Researcher: The site on HxlR, an HTH-type transcriptional activator from Paenibacillus, mixes leucines, alanines and prolines with charged and polar side chains. How does a small helical binder cover the greasy parts without stranding polar groups away from water? Here is the target: MDSTMASCGDNTALARSVLKILEGKWTFHVLAQLSKKQPLRFNELRRQLGNMNTKGLTDTLRHLEKNEIIDREVFPTVPVSVQYSLTPKGLEMLVVLAAMKQWGQKWLS

And the starting 75-residue minibinder: PPPKYIQRAEDTLEIVEKQLKDPNMNKDTAEMFYNQVKNAAEYVKKYAKKENKEIAEELEKKFKELEEKLKKKMQ

Modeller: Its first helix runs past the target's Asp71, Glu73, Pro88 and Leu91. Its second lies along the target's Leu94 to Lys101 and Ser35 to Pro39. Every structure and binding effect here is a model's prediction, with no assay behind it. Each candidate is compared with the working design, the best so far.

Researcher: Take arginine in place of Lys4, glutamine in place of Arg8 and threonine in place of Lys18, all in the binder's first helix. Lys4 pairs with target Asp71, Arg8 pairs with Glu73, and Lys18 grazes Glu92. Positive, negative or null for affinity?

Modeller: Negative, the prediction says. Arg4 bridges to both target acids, Gln8 hydrogen-bonds to Ser85, and Thr18 has no steady contact. Losing Arg8's charge may be the cost, but the three substitutions can't be separated here.

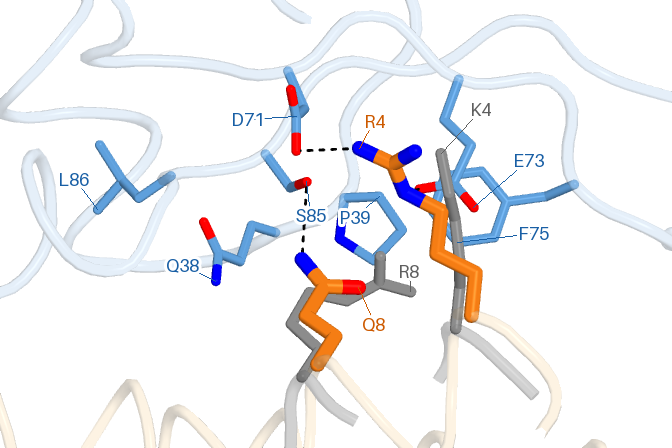
Arginine in place of Lys4 and glutamine in place of Arg8 near target Asp71, Glu73 and Ser85, with old side chains gray, new ones orange and target residues blue. Each close-up shows one of several predicted models, with close polar atoms joined by dashes; the text follows the consensus of the predictions, so the two can differ.

Researcher: In the second helix, Gln36 hydrogen-bonds to target Gln38 and the backbone of Leu34 and Ser35, and lies against Leu91 and Leu94. What does valine in place of Gln36 do to affinity?

Modeller: Raises it, by prediction, so this becomes the working design. Val36 packs against target Ser35 and Leu91, with a backbone hydrogen bond to Ser35. A compact nonpolar group probably suits this leucine-lined spot better than an amide that must shed its water.

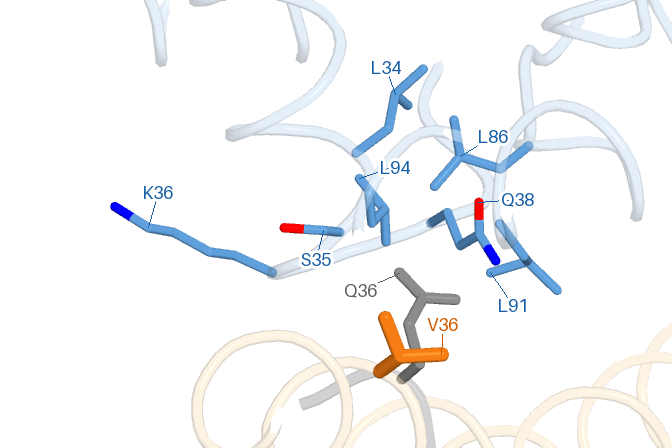
Valine in place of Gln36 among target Ser35, Gln38, Leu91 and Leu94.

Researcher: What does glutamine in place of Arg8, alone, do to the strength of the complex? The arginine forms a salt bridge with target Glu73.

Modeller: It is predicted to weaken it. Gln8 only brushes the target's Asp71, Glu73 and Ser85, though binder Phe33 gains contact with Leu94. A neutral amide seems a poor replacement for a positive charge beside two acids.

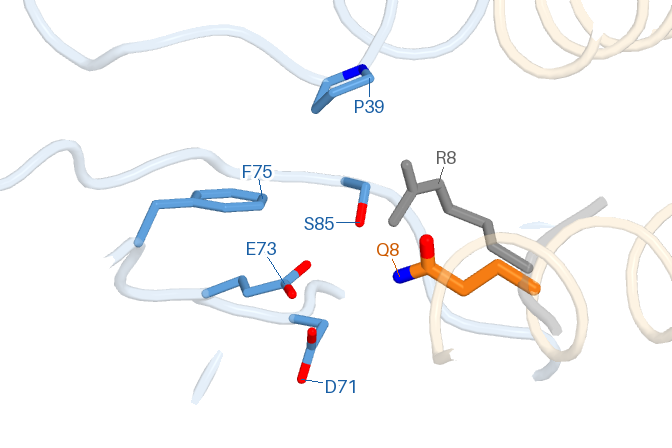
Glutamine in place of Arg8 near target Asp71, Glu73 and Ser85.

Researcher: Is binding gained or reduced with methionine in place of Lys4, leucine in place of Arg8 and leucine in place of Tyr43? The first two contact target Glu73, and the tyrosine rests on Pro39.

Modeller: Sharply reduced in the model, which finds no reliable binding arrangement, so there are no contacts to read. Removing both positive charges facing the target's acids is a plausible cause, although the lost ring may also matter.

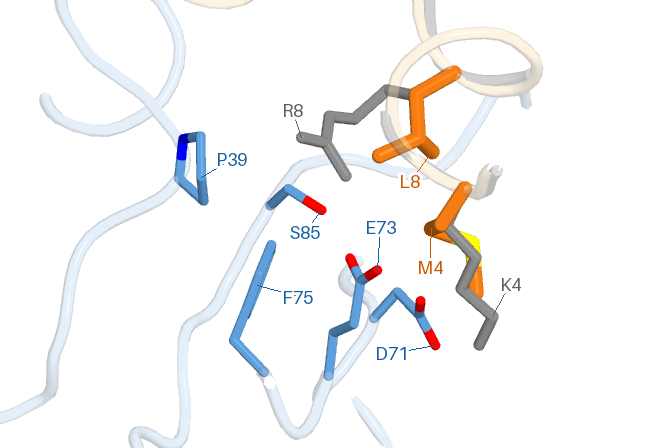
Methionine in place of Lys4 and leucine in place of Arg8, overlaid on the working design near target Asp71 and Glu73.

Researcher: With asparagine in place of Arg8, the partner of target Glu73, would binding suffer?

Modeller: Yes, it is expected to. Asn8 hydrogen-bonds to Glu73, backbone hydrogen bonds shift around binder Val36 and Asn39, and binder Tyr43 and Tyr47 reach the target's Phe75 and Thr77. Apparently none of that repays the lost charge pair.

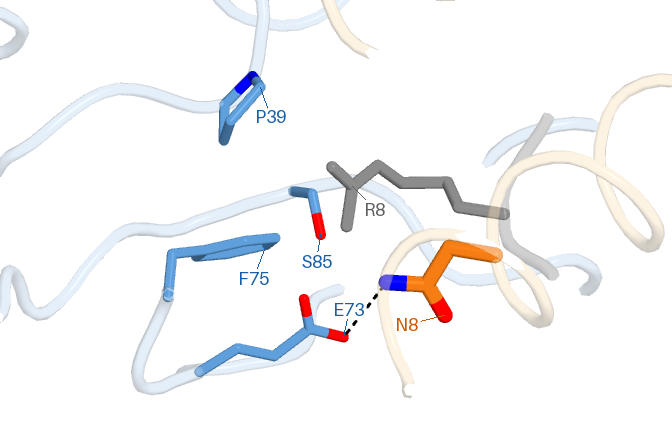
Asparagine in place of Arg8 near target Glu73, Phe75 and Ser85.

Researcher: Early in the second helix, Asp28 touches target Ala98 and forms a salt bridge with Lys101. Before I order tyrosine in place of Asp28, does it hurt binding?

Modeller: No, it is predicted to help, and it joins Val36 in the working design. Tyr28 lies across the target's Ala98, Lys101, Gln102 and Gln105, and binder Arg8 gains contact with Ser85. Covering the alanine and the carbon stems of those long side chains is probably worth more than the salt bridge.

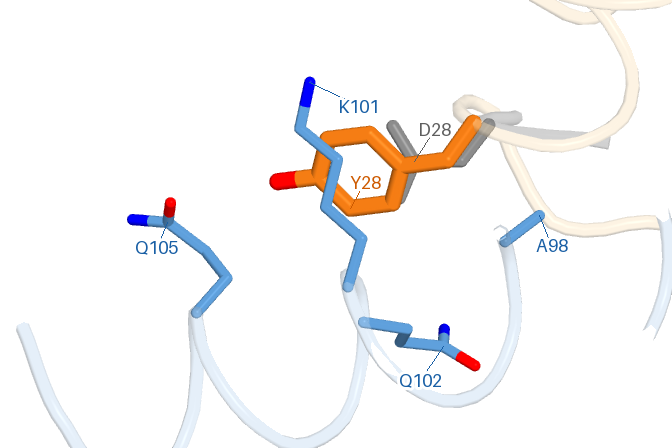
Tyrosine in place of Asp28 beside target Ala98, Lys101, Gln102 and Gln105.

Researcher: Val36 sits against target Ser35 and Leu91. How do you rate asparagine in place of Val36 for affinity?

Modeller: Negative, most likely. Asn36 adds a hydrogen bond to the Ser35 backbone but gives up the packing, although binder Thr12 now meets Leu91. Both amides fare worse than valine, which suggests that nonpolar contact counts for more here than hydrogen bonds.

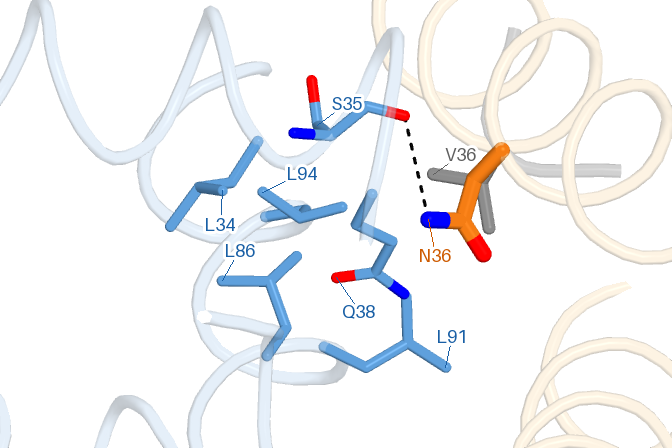
Asparagine in place of Val36 near target Ser35 and Leu91.

Researcher: In the first helix, Asp11 rests on target Pro88, Thr12 lies at Leu91, and Lys18 has no steady partner. What happens to affinity with asparagine in place of Asp11, isoleucine in place of Thr12 and arginine in place of Lys18?

Modeller: Predicted affinity rises, and all three enter the working design. Asn11 stays on Pro88, Ile12 packs against Leu91, and Arg18 forms a salt bridge with target Glu92. Either the nonpolar contact or the charge pair could help, and no substitution can take the credit alone.

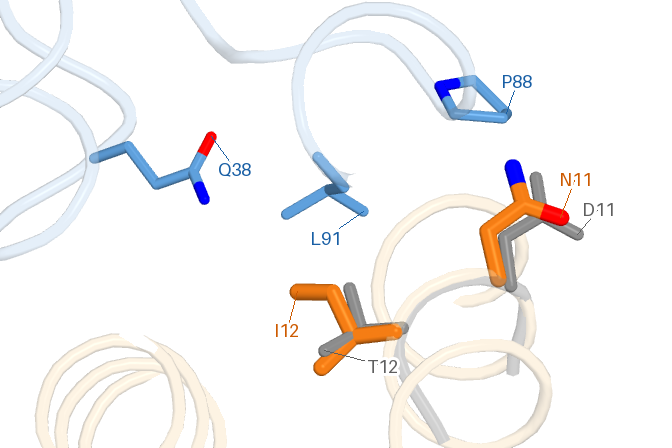
Asparagine in place of Asp11 and isoleucine in place of Thr12 near target Pro88 and Leu91.

Researcher: Asn26, in the loop between those helices, touches and hydrogen-bonds to target Gln102. What does proline in place of Asn26 do to the complex?

Modeller: Weakens it, according to the model. Pro26 hardly reaches Gln102. Binder Met32 gains target Ala98, while Val36 loses Leu91. Proline has no hydrogen-bond donor and restricts the backbone, either of which could explain the loss.

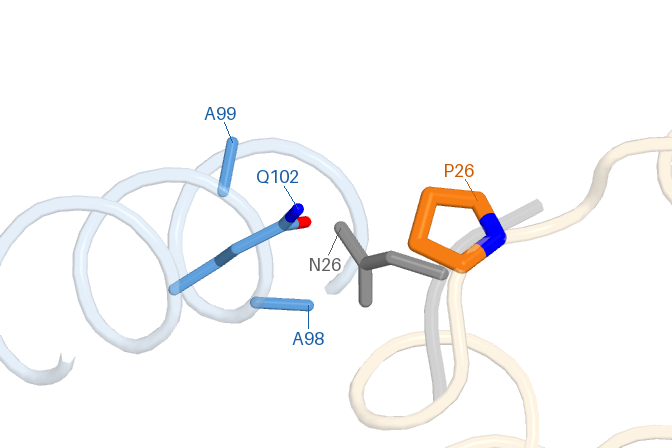
Proline in place of Asn26 near target Ala98, Ala99 and Gln102.

Researcher: Asn39, in the second helix, touches target Lys37 and hydrogen-bonds to the Gln38 backbone. Is binding gained or reduced with leucine in place of Asn39?

Modeller: Predicted binding is greatly reduced. The binder shifts, with Leu39 against the target's Ser35, Gln38 and Leu91. Binder Lys4 loses Asp71 and Glu73, and Arg8 leaves Pro39. Leucine cannot make asparagine's hydrogen bond, and may draw the binder toward greasier surface.

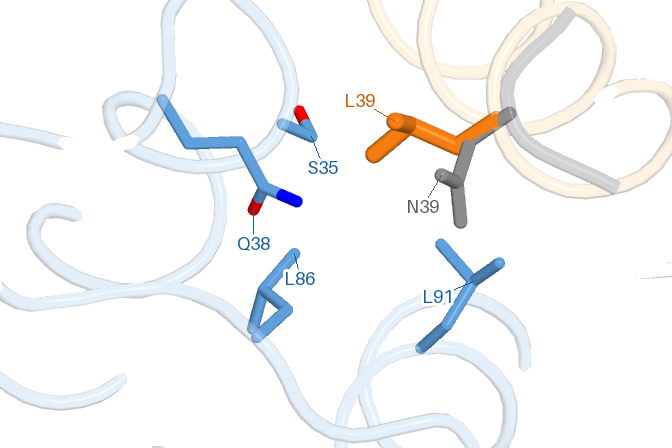
Leucine in place of Asn39, with both binders superimposed near target Ser35, Gln38 and Leu91.

Researcher: Ile12 touches target Leu91, Ile15 touches Pro88, Leu91 and Glu92, and Tyr28 covers the patch around Lys101. Would binding suffer with tryptophan in place of Ile12, leucine in place of Ile15 and lysine in place of Tyr28?

Modeller: Yes, severely, by prediction, and no trustworthy placement emerges. Tryptophan might crowd Leu91, and lysine puts like charge beside Lys101, but these are guesses about a combined result.

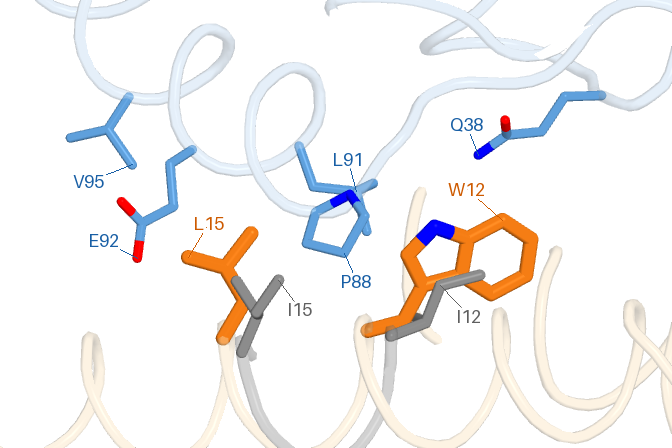
Tryptophan in place of Ile12 and leucine in place of Ile15 near target Pro88, Leu91 and Glu92.

Researcher: Before I order phenylalanine in place of Tyr28, does it hurt binding? The tyrosine spans target Ala98, Lys101, Gln102 and Gln105.

Modeller: No, it is modelled as essentially neutral, and Tyr28 stays. Phe28 covers the same residues, so the ring seems to matter more than the hydroxyl. The distant salt bridge from binder Arg8 to Glu73 also drops out, at no evident cost, which the contacts don't explain.

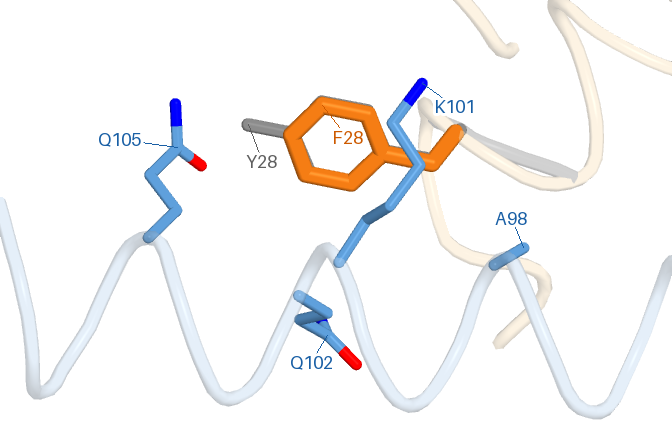
Phenylalanine in place of Tyr28 beside target Ala98, Lys101, Gln102 and Gln105.

Researcher: Rate aspartate in place of Asn11, serine in place of Asn39 and leucine in place of Ile55. Asn11 touches target Pro88, Asn39 holds Lys37 and the Gln38 backbone, and Ile55, in the third helix, has no steady target contact.

Modeller: Most likely negative for affinity. Asp11 keeps Pro88, and Leu55 stays off the interface. Ser39 keeps the hydrogen bond but loses Lys37, while binder Ile12 loses Leu91. Thinner packing may be responsible, though I can't assign it to one substitution.

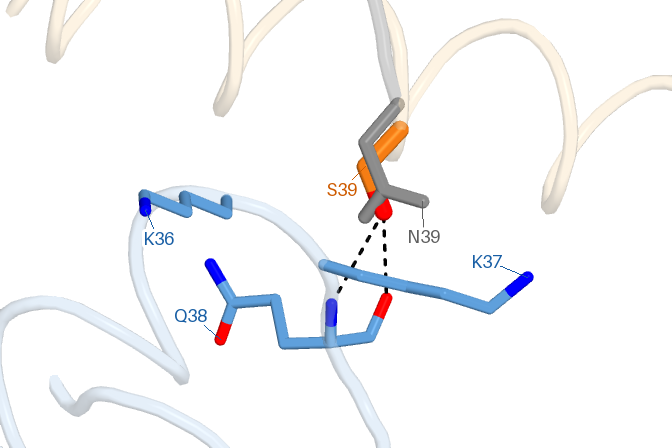
Serine in place of Asn39 beside target Lys36, Lys37 and Gln38.

Researcher: Met32, in the second helix, lies against target Leu94. What does isoleucine in place of Met32 do to affinity?

Modeller: Leaves it about the same in the prediction, so methionine stays. Ile32 touches Leu94 and Ala98, while binder Val36 loses Leu91. The gain and loss may cancel.

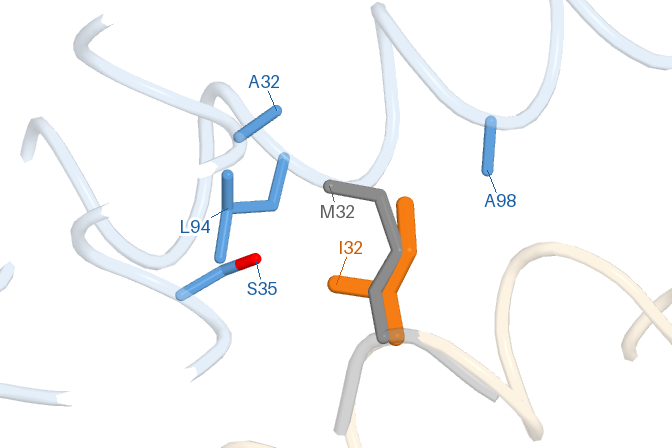
Isoleucine in place of Met32 near target Leu94 and Ala98.

Researcher: Arg8 now touches target Pro39 and Ser85 besides pairing with Glu73. What does methionine in place of Arg8 do to the complex?

Modeller: It is predicted to weaken it greatly. The binder adopts a different orientation, with Met8 on target Pro88. Length without charge seems insufficient, so arginine probably helps set how the binder sits.

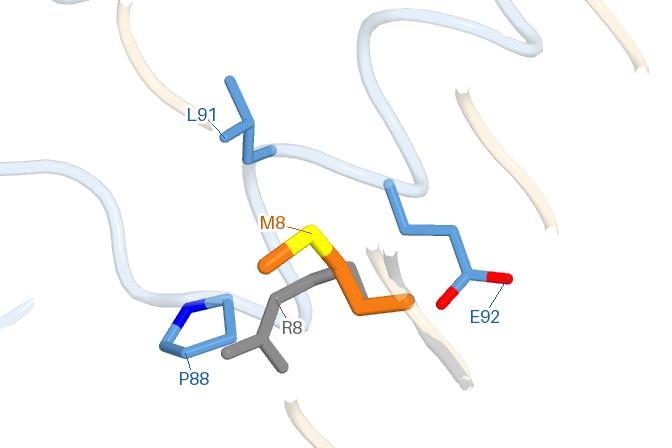
Methionine in place of Arg8, with both binders superimposed near target Pro88, Leu91 and Glu92.

Researcher: Is binding gained or reduced with tryptophan in place of Ile15, tyrosine in place of Gln19 and threonine in place of Met32? Ile15 touches target Pro88, Leu91 and Glu92, Gln19 touches Val95, and Met32 touches Leu94.

Modeller: Heavily reduced, the model suggests. All three keep those partners, Tyr19 adds a hydrogen bond to Glu92, and binder Asn39 reaches target Lys36, but Ile12 loses Leu91. Two large rings may hold the first helix away, though the contacts hardly account for so large a drop.

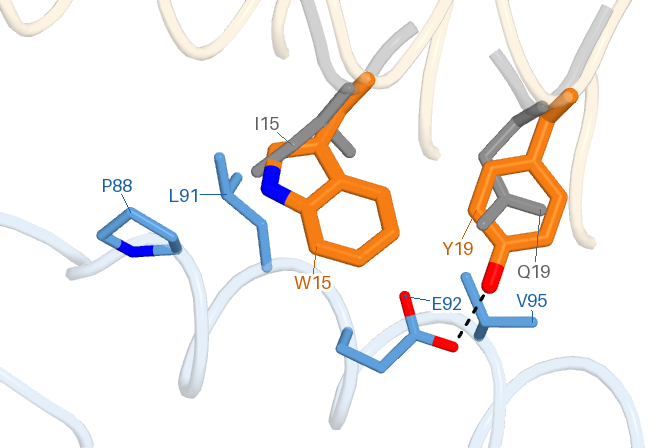
Tryptophan in place of Ile15 and tyrosine in place of Gln19 near target Pro88, Leu91, Glu92 and Val95.

Researcher: Would binding suffer with valine in place of Ile15, tryptophan in place of Arg18 and asparagine in place of Gln19? Those residues lie along target Pro88 to Val95, with Arg18 bridging to Glu92.

Modeller: No, it is expected to hold steady, and the working design stands. Val15 keeps isoleucine's partners, Trp18 only skims Glu92, and Asn19 leaves Val95 to hydrogen-bond with Glu92. Either the salt bridge is dispensable or the other substitutions compensate.

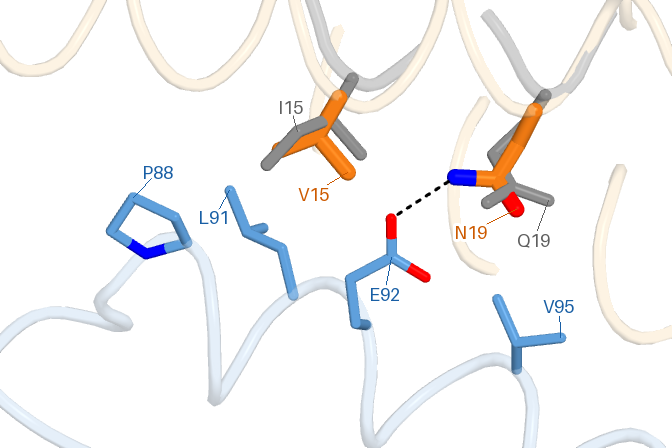
Valine in place of Ile15 and asparagine in place of Gln19 near target Pro88, Leu91, Glu92 and Val95.

Researcher: Before I order asparagine in place of Met32, which rests on target Leu94, does it hurt binding?

Modeller: No, the predicted effect is about neutral, and Met32 remains. Asn32 still touches Leu94. With both isoleucine and asparagine tolerated, this position appears undemanding.

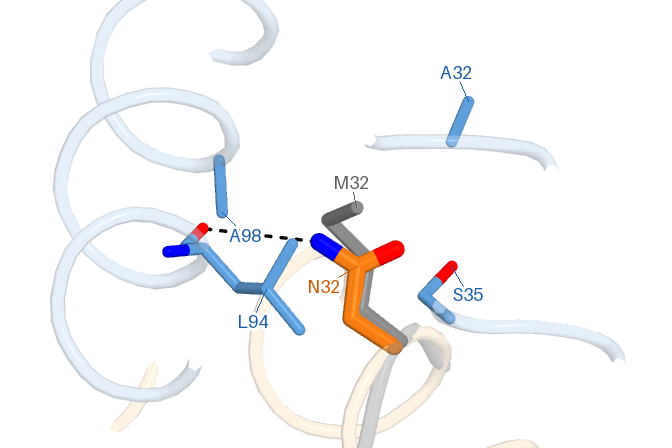
Asparagine in place of Met32 near target Leu94 and Ala98.

Researcher: Which design is best overall?

Modeller: The one carrying Asn11, Ile12, Arg18, Tyr28 and Val36. It is predicted to bind far better than the start, with a confidently modelled interface: PPPKYIQRAENILEIVERQLKDPNMNKYTAEMFYNVVKNAAEYVKKYAKKENKEIAEELEKKFKELEEKLKKKMQ

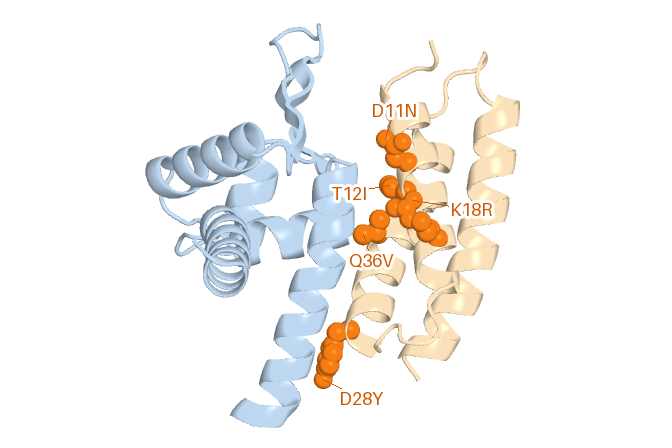
The final complex, with the target pale blue, the binder pale orange and side chains that differ from the start as orange spheres.

Researcher: So what does this target want from a binder?

Modeller: The predictions favor compact nonpolar side chains around the target's Leu91: binder Val36 most clearly, with Ile12 and Ile15 supported only in combinations. They favor an aromatic ring at binder position 28, over the target's Ala98 to Gln105. They also favor keeping Arg8, alongside Lys4, facing the target's Asp71 and Glu73, and keeping Asn26 and Asn39 as hydrogen-bonding partners for target Gln102 and the Gln38 backbone. Binder position 32 is permissive, and Arg18 may be replaceable.

They argue against an uncharged residue at binder position 8, an amide at 36, proline at 26 and leucine at 39. Tryptophan at 12 or 15 is also suspect, though it appears only alongside other substitutions.